Side-chain swaps in a minibinder designed against ribosomal protein uL14

Target, large ribosomal subunit protein uL14 from Bacteria candidate phyla: MVQPQSIVQIADNSGAKIGRVFKVLGSSKKRYASIGELVVFSVQKAEPRKAVKKKDVLYGLVVRQRAPFRRKDGTYIRFDENAVVVLDDAKKEPLAGRIFGPVPREIGEKGYQKIISLAPEVV

Starting binder, 75 residues: DDGGPPSPREKEILYYLDRGEAKEAAERIKKLISEDSEESDRLFNRIMMKVFRFYPGIEREVLREVREFLRRRRQ

The two are predicted to dock like this:
Amino acid sequence: MVQPQSIVQIADNSGAKIGRVFKVLGSSKKRYASIGELVVFSVQKAEPRKAVKKKDVLYGLVVRQRAPFRRKDGTYIRFDENAVVVLDDAKKEPLAGRIFGPVPREIGEKGYQKIISLAPEVV
Amino acid sequence: DDGGPPSPREKEILYYLDRGEAKEAAERIKKLISEDSEESDRLFNRIMMKVFRFYPGIEREVLREVREFLRRRRQ
């Protein structure tokens, strides 16, 4: 799970490398975002010569979390990092063309099939 | 949550946020973005965190203004 002030890794080739979460989206009382949920974050570190720059404020979809995530079958999955994929503002589609690392299949179930198709591995 | 009392510069931005003047607050935030220093980075992060936590009535307009500026910067 991620929350405001969480540091997240960027799991795509958008140019953003590290982000700091400003807000968890969903409802005004929501305190945490888990896999398949949205955040607003600022870019803390970015690659040179890419369109995304430090201090950019972007929407992100959580695709990996360190805390255990409970699946519908009752099993748990967890990762060694908290990671997001950068989304286009209006379309719920990835901004970048390449996803790095594994993506849980719940991402596709939440309507993000484009991210699933771009991921190198679906777990 | 904020690491201490606000500086005079932060107080000015909070003044506009308290009054609901999203565009005036955003103008000052844009100046922080344009400055490339550790202090301006710290202030930017502190202020944006406060906007989302304490100013739900105007956060969308502030965000819109800031993101528009950032898009123009990328071009």
């Amino acid at each position: 799970m991620v929350q405001p002030q969480s540091i997240v890794q960027i799991a795509d080739n958008s140019g953003a490398k590290i982000g700091r979460v400003f807000k968890v989206l969903g409802s005004s009382k929501k305190r945490y975002a888990s896999i398949g949920e949205l955040v607003v974050f600022s870019v803390q570190k970015a690659e040179p010569r890419k369109a995304v720059k430090k201090k950019d404020v972007l929407y992100g979809l959580v695709v990996r979390q360190r805390a255990p995530f409970r699946r519908k079958d009752g099993t748990y999955i967890r990762f060694d990092e908290n990671a997001v994929v950068v989304l286009d503002d209006a379309k719920k589609e990835p901004l970048a063309g390449r996803i790095f690392g594994p993506v849980p299949r719940e991402i596709g179930e939440k309507g993000y099939q484009k991210i699933i198709s771009l991921a190198p591995e679906v777990v | 949550d904020d690491g201490g009392p606000p500086s005079p510069r932060e107080k000015e931005i909070l003044y506009y946020l308290d009054r609901g003047e999203a565009k005036e607050a955003a103008e000052r935030i844009k100046k922080l973005i344009s400055e490339d220093s550790e202090e301006s980075d710290r202030l930017f992060n502190r202020i944006m965190m406060k906007v989302f936590r304490f100013y739900p009535g105007i956060e969308r307009e502030v965000l819109r203004e800031v993101r528009e500026f950032l898009r123009r910067r990328r071009q």

The site spans several strands of the target and adjoining loops. Binder helix 3 lies against target F22 and reaches toward target K54 and K55. Binder helix 4 runs along target D56, V57 and Y59, with arginines pairing with target D56 and D89. All structures and outcomes here are computed, with the effect of each swap inferred from a predicted complex and not from measurement. Each mutant is built on the running best, initially the starting binder, and compared with it.

R67M is predicted to bind much more strongly than the running best. In helix 4, binder R67 lies on target V57 and Y59, hydrogen-bonds to the V57 backbone and forms a salt bridge with target D89. Methionine gives up the polar contacts but extends the packing to target L58, while binder R74 gains contact with target V52. This largely nonpolar patch appears to suit a flexible, uncharged side chain. The mutant becomes the running best.

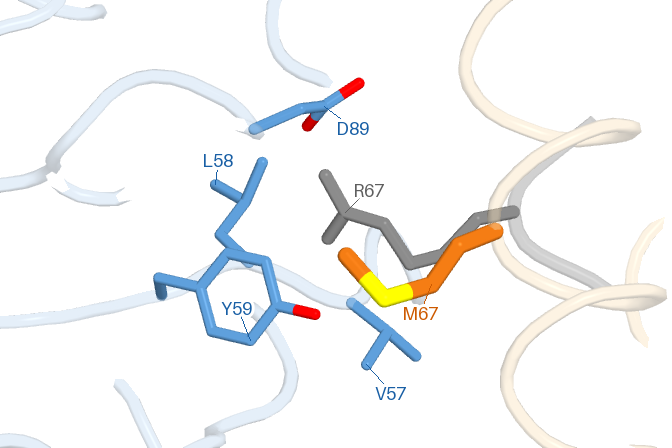
R67M beside target V57, L58, Y59 and D89, with the old side chain gray, the new one orange and target residues blue. Here and below, any dashes link polar atoms that lie close in one sampled model; a bond that most other predictions lack is treated as absent in the text.

Predicted affinity following L32F decreases sharply. Binder position 32, in helix 2, hydrogen-bonds to target K55 through the backbone with either residue, and binder F44 even gains contact with target V57. The contacts do not explain the decline, though the bulky ring may disturb the binder's own packing. L32 is retained.

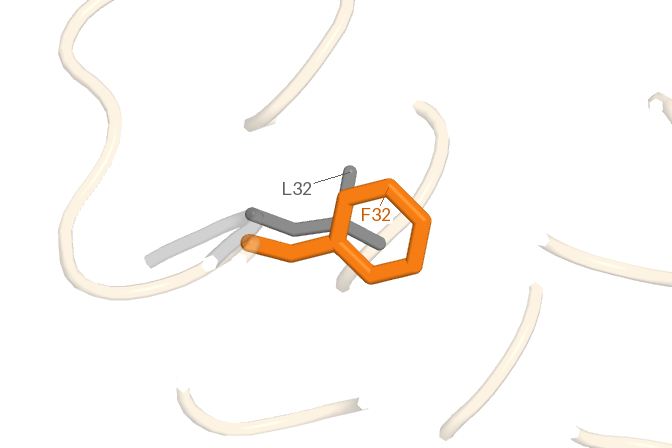
L32F, with no target residue near enough to be drawn.

If L32A+F44H is applied, binding is expected to fall steeply. Binder position 32 loses its hold on target K55, and binder N45 loses a hydrogen bond to target S42. In helix 3, H44 still lies against target F22 and K55, as phenylalanine does, and adds a hydrogen bond to the K55 backbone. A polar ring may be a poorer partner for F22, but this mutant alone cannot separate the swaps. Neither is kept.

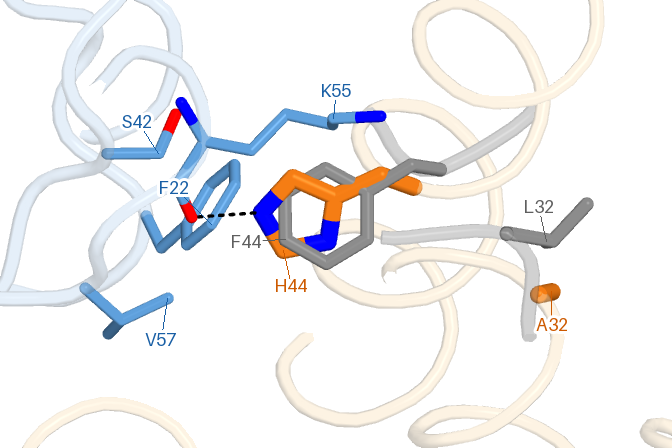
L32A+F44H with target F22, S42, K55 and V57.

Modeled binding after I58V+L70G improves greatly. Binder position 58, in a loop, has no lasting target contact before or after. In helix 4, L70 rests on target D56 and V57, whereas glycine only grazes D56. Binder I33, F44 and V66 gain contacts with target K55, S42 and V57, respectively, although binder N45 loses its hydrogen bond to S42. Removing the leucine may let the binder settle closer, but neither swap is tested alone. Both enter the running best.

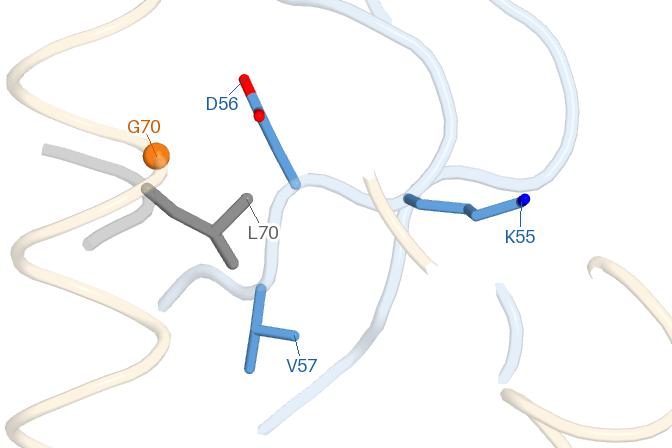
L70G with target K55, D56 and V57.

When G70K is modeled, the complex is strongly destabilized. Unlike glycine, the binder's lysine packs against target D56 and L58, hydrogen-bonds to the target V57 backbone and pairs with target D89. Meanwhile, binder R74 loses its contact with target V52 and its salt bridge with D56. A long side chain here seems to gain its contacts at the expense of a more valuable neighbor. G70 stays.

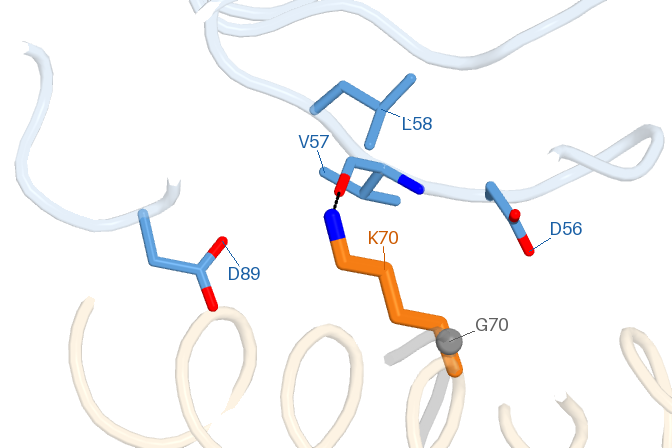
G70K with target D56, V57, L58 and D89.

R74F is much weaker than the running best in predicted binding. At the end of binder helix 4, the ring covers the same target residues as arginine, A51, V52 and D56, but cannot form the salt bridge with D56. That ion pair also disappears with G70K, which supports the inference that packing cannot replace the positive charge here. R74 is retained.

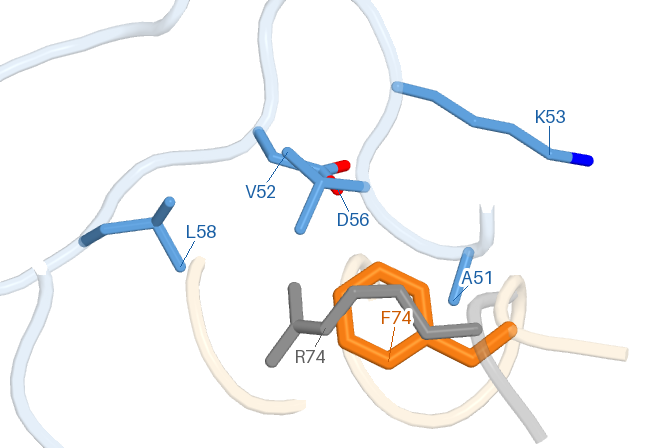
R74F with target A51, V52, K53, D56 and L58.

Computed affinity following M48H drops by a wide margin. Both side chains reach from binder helix 3 to target F22, but with histidine present, binder F44 loses contact with that ring. A rigid, polar imidazole probably fits the aromatic surface less well than a pliable, nonpolar methionine. The swap is dropped.

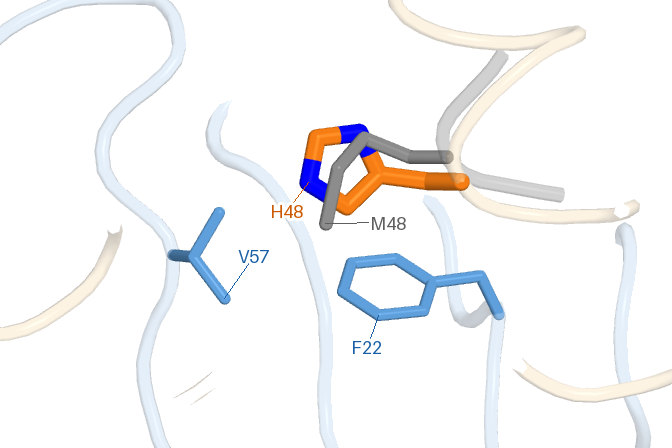
M48H with target F22 and V57.

With M49N applied, binding is expected to stay flat. Binder M49, in helix 3, lies across target P4, Q5 and F22, while asparagine touches only Q5 and hydrogen-bonds to it. The new bond may offset the lost packing, so polarity seems easier to accommodate here than at neighboring position 48. The running best keeps M49.

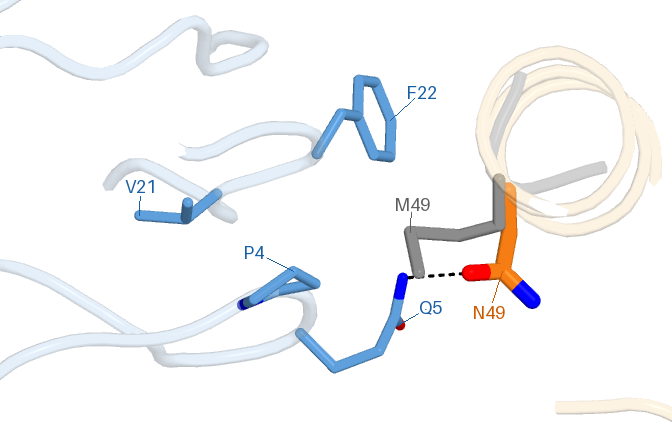
M49N with target P4, Q5, V21 and F22.

Predicted binding after E59D remains comparable. The shorter acid in binder helix 4 preserves the salt bridge with target K23, and binder L63 gains contact with target Y59. The flexible lysine can presumably meet either carboxylate. E59 stays.

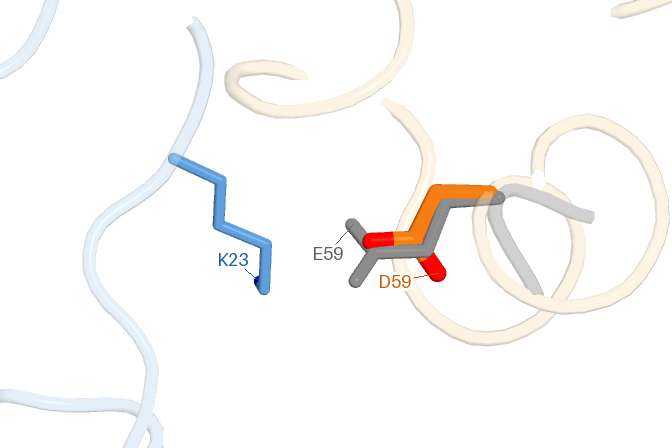
E59D with target K23.

Modeling R71S leaves the stability of the complex about the same. Binder R71, in helix 4, forms a salt bridge with target D89, whereas serine makes no persistent target contact. This ion pair appears to contribute little, unlike that between binder R74 and target D56. The swap is not adopted.

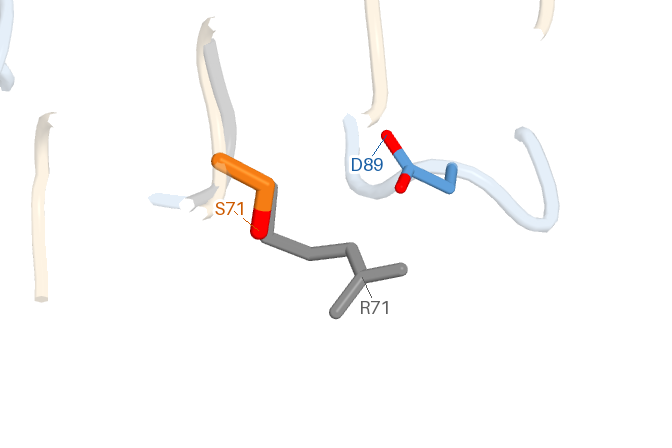
R71S with target D89.

L32I and the running best are predicted to bind about equally. The backbone hydrogen bond from binder position 32 to target K55 fades to a marginal contact, while binder D41 gains packing against target K54. An aliphatic residue of leucine's size is evidently accommodated where phenylalanine is not. L32 remains.

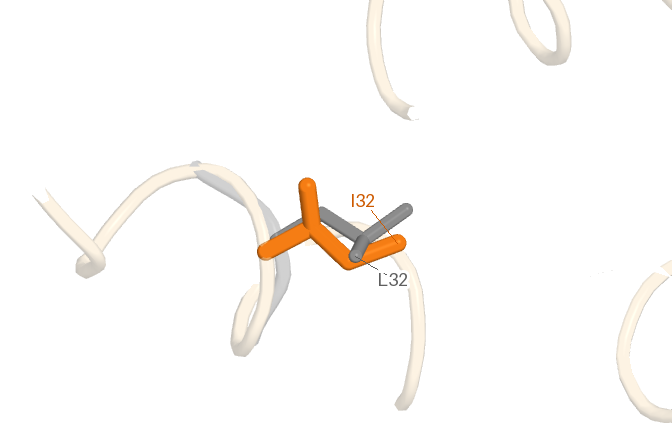
L32I, with no target residue within drawing range.

Predicted affinity following F52A is maintained. Binder F52, in helix 3, covers target F22 and K23, and alanine retains only F22. Binder F44 loses contact with F22, while binder L63 shifts from target V40 to F22, perhaps compensating. Since F44 also leaves F22 in M48H, that loss alone is unlikely to explain the histidine's penalty. F52 is retained.

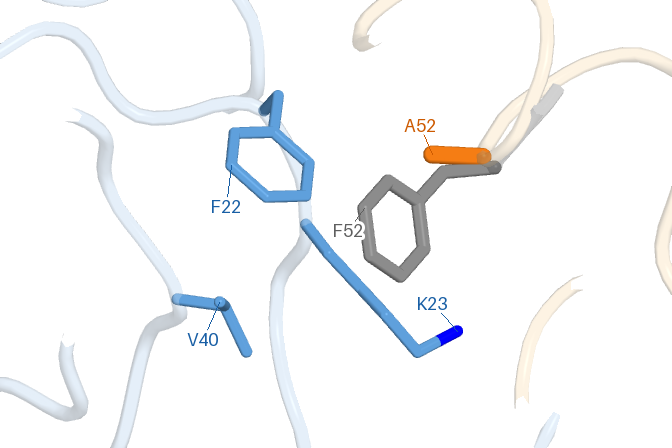
F52A with target F22, K23 and V40.

If D41Q+N45H is applied, binding is expected to go down. Both positions lie in binder helix 3. Q41 trades salt bridges with target K54 and K55 for packing on K55 and a hydrogen bond to target Q44. H45 gives up asparagine's hydrogen bond to Q44 and lies against target R20 and F22. Binder F44 gains target V57, and binder M49 loses target P4. Either the lost charge or the added ring could be responsible, and neither swap is kept.

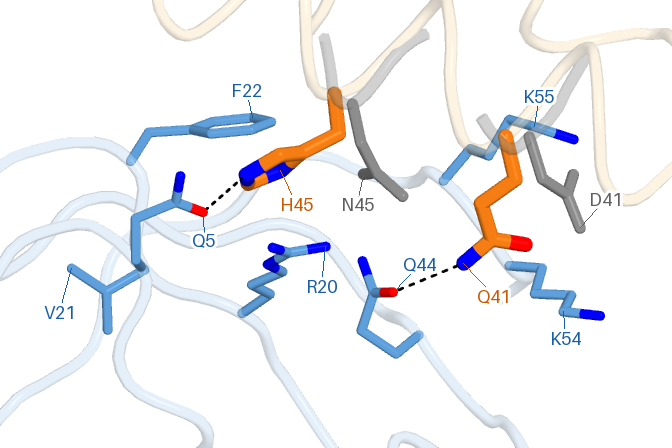
D41Q+N45H with target Q5, R20, V21, F22, Q44, K54 and K55.

Computed binding after D41M is little changed. Methionine replaces the binder's salt bridges to target K54 and K55 with packing against those lysines and target Q44, and binder N45 gains contact with target R20. The negative charge thus appears replaceable. This casts suspicion on N45H in the preceding mutant, although methionine may compensate in a way glutamine cannot. D41 stays.

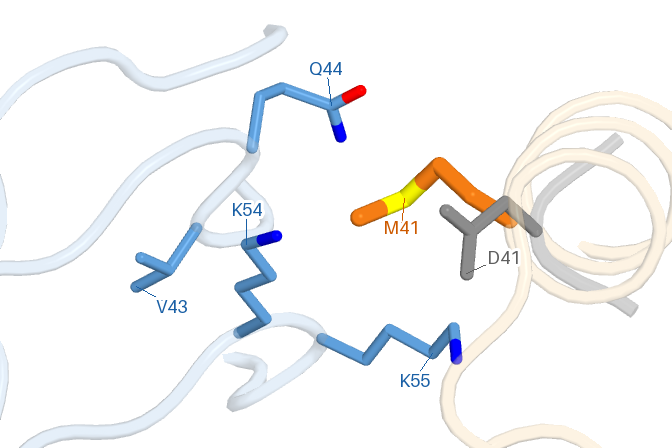
D41M with target V43, Q44, K54 and K55.

When E35Q is modeled, the complex is essentially unaffected. This binder loop residue hydrogen-bonds to target K55 through the backbone in both forms, which is consistent with its charge mattering little. The running best is unchanged.

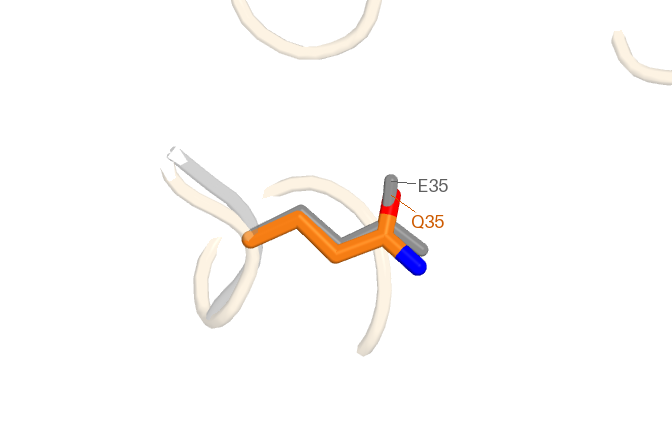
E35Q, with no target residue close enough to appear.

D36Y is equivalent to the running best in predicted binding. Binder D36, in the same loop, only brushes target K54, and tyrosine finds no stable partner on the target. There seems to be little interaction here to lose, and the swap is not carried forward.

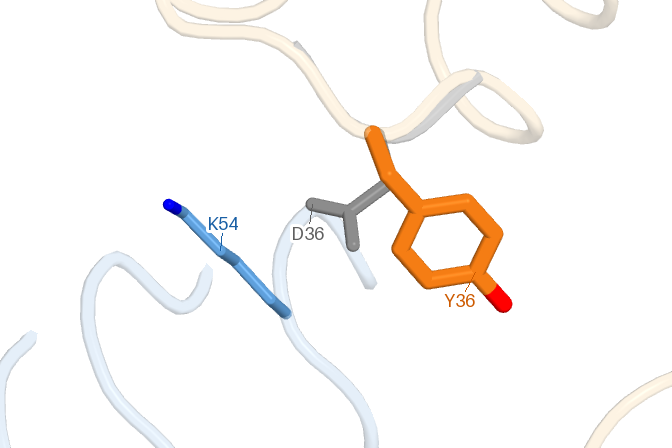
D36Y with target K54.

Modeled affinity following F54N+R60A holds level. Binder positions 54, in helix 3, and 60, in helix 4, make no sustained contact with the target before or after the swaps, which plausibly accounts for the result. Both original residues are kept.

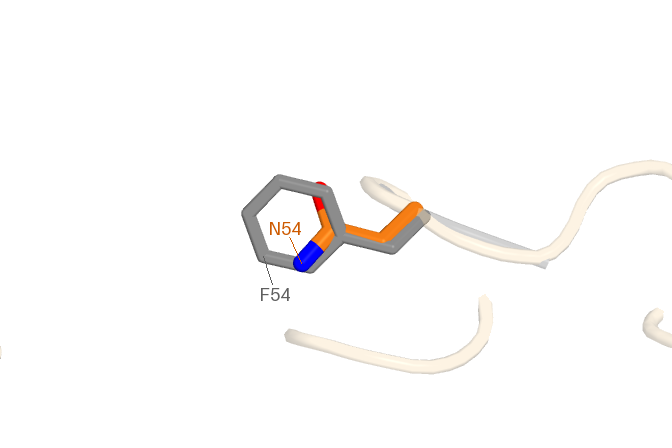
F54N, with no target residue near enough to be shown.

With L32A applied alone, binding is expected to stay about the same. The binder's alanine keeps the backbone hydrogen bond to target K55, and binder F44 gains contact with target V57. This points to F44H as the likelier cause of the large decline with L32A+F44H, although that mutant is built on an earlier running best. L32 is retained.

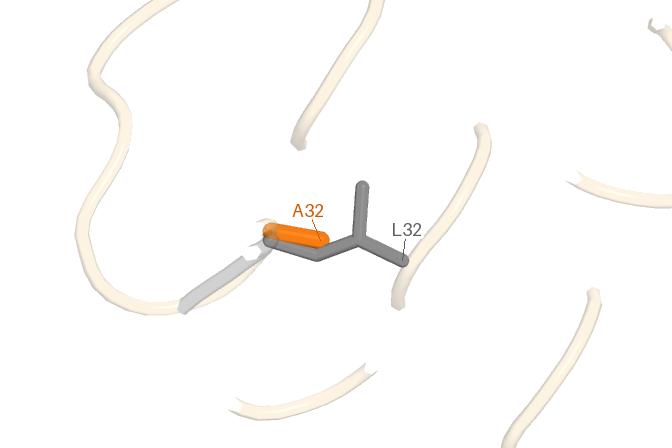
L32A, with no target residue in range to be drawn.

Predicted binding after M67F deteriorates. The binder's phenylalanine touches the same target residues as methionine, V57, L58 and Y59, so the contacts alone do not account for the difference. Taken with the arginine result, this suggests that the patch favors a side chain that is flexible as well as nonpolar. M67 stays.

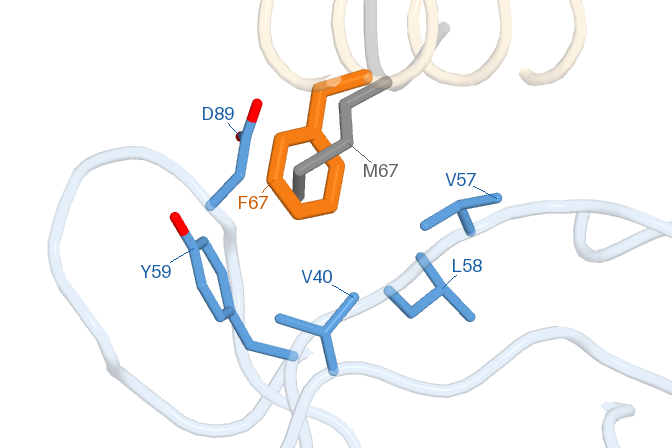
M67F with target V40, V57, L58, Y59 and D89.

The best design overall carries I58V+R67M+L70G. It is predicted to bind much more strongly than the starting binder, and its interface is modeled with confidence.

Final binder: DDGGPPSPREKEILYYLDRGEAKEAAERIKKLISEDSEESDRLFNRIMMKVFRFYPGVEREVLREVMEFGRRRRQ

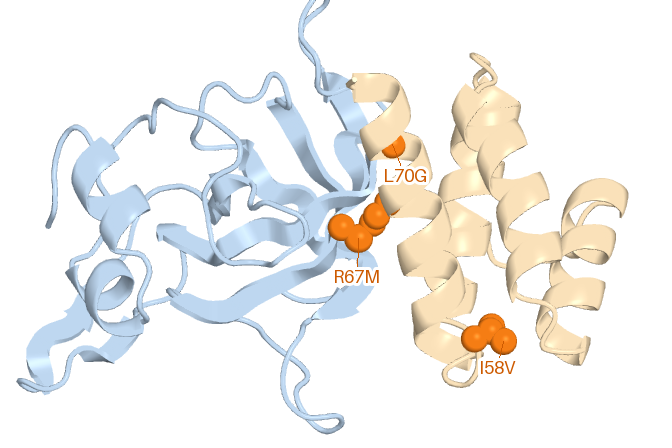
The whole final complex, with the target pale blue, the binder pale orange and side chains that differ from the start as orange spheres.

For this target, the predictions favor nonpolar coverage of two patches, supported by a well-placed charge. Target V57, L58 and Y59 are best met by methionine at binder position 67, in preference to arginine or phenylalanine. Target F22 favors methionine at binder position 48 and probably phenylalanine at 44, with histidine a poor substitute. Target D56 favors arginine at binder position 74, where the salt bridge appears to matter more than packing. Glycine at binder position 70 is favored over lysine, though its advantage over leucine is seen only together with I58V.

The predictions argue against phenylalanine at binder position 32, where smaller aliphatic residues are tolerated, and against D41Q+N45H. They allow the individual swaps tried at binder positions 35, 36, 41, 49, 52, 59 and 71, and the pair at 54 and 60. Additional hydrogen bonds and salt bridges bring no assured gain in predicted affinity, and are best avoided where they compromise the nonpolar patches or the pairing of binder R74 with target D56.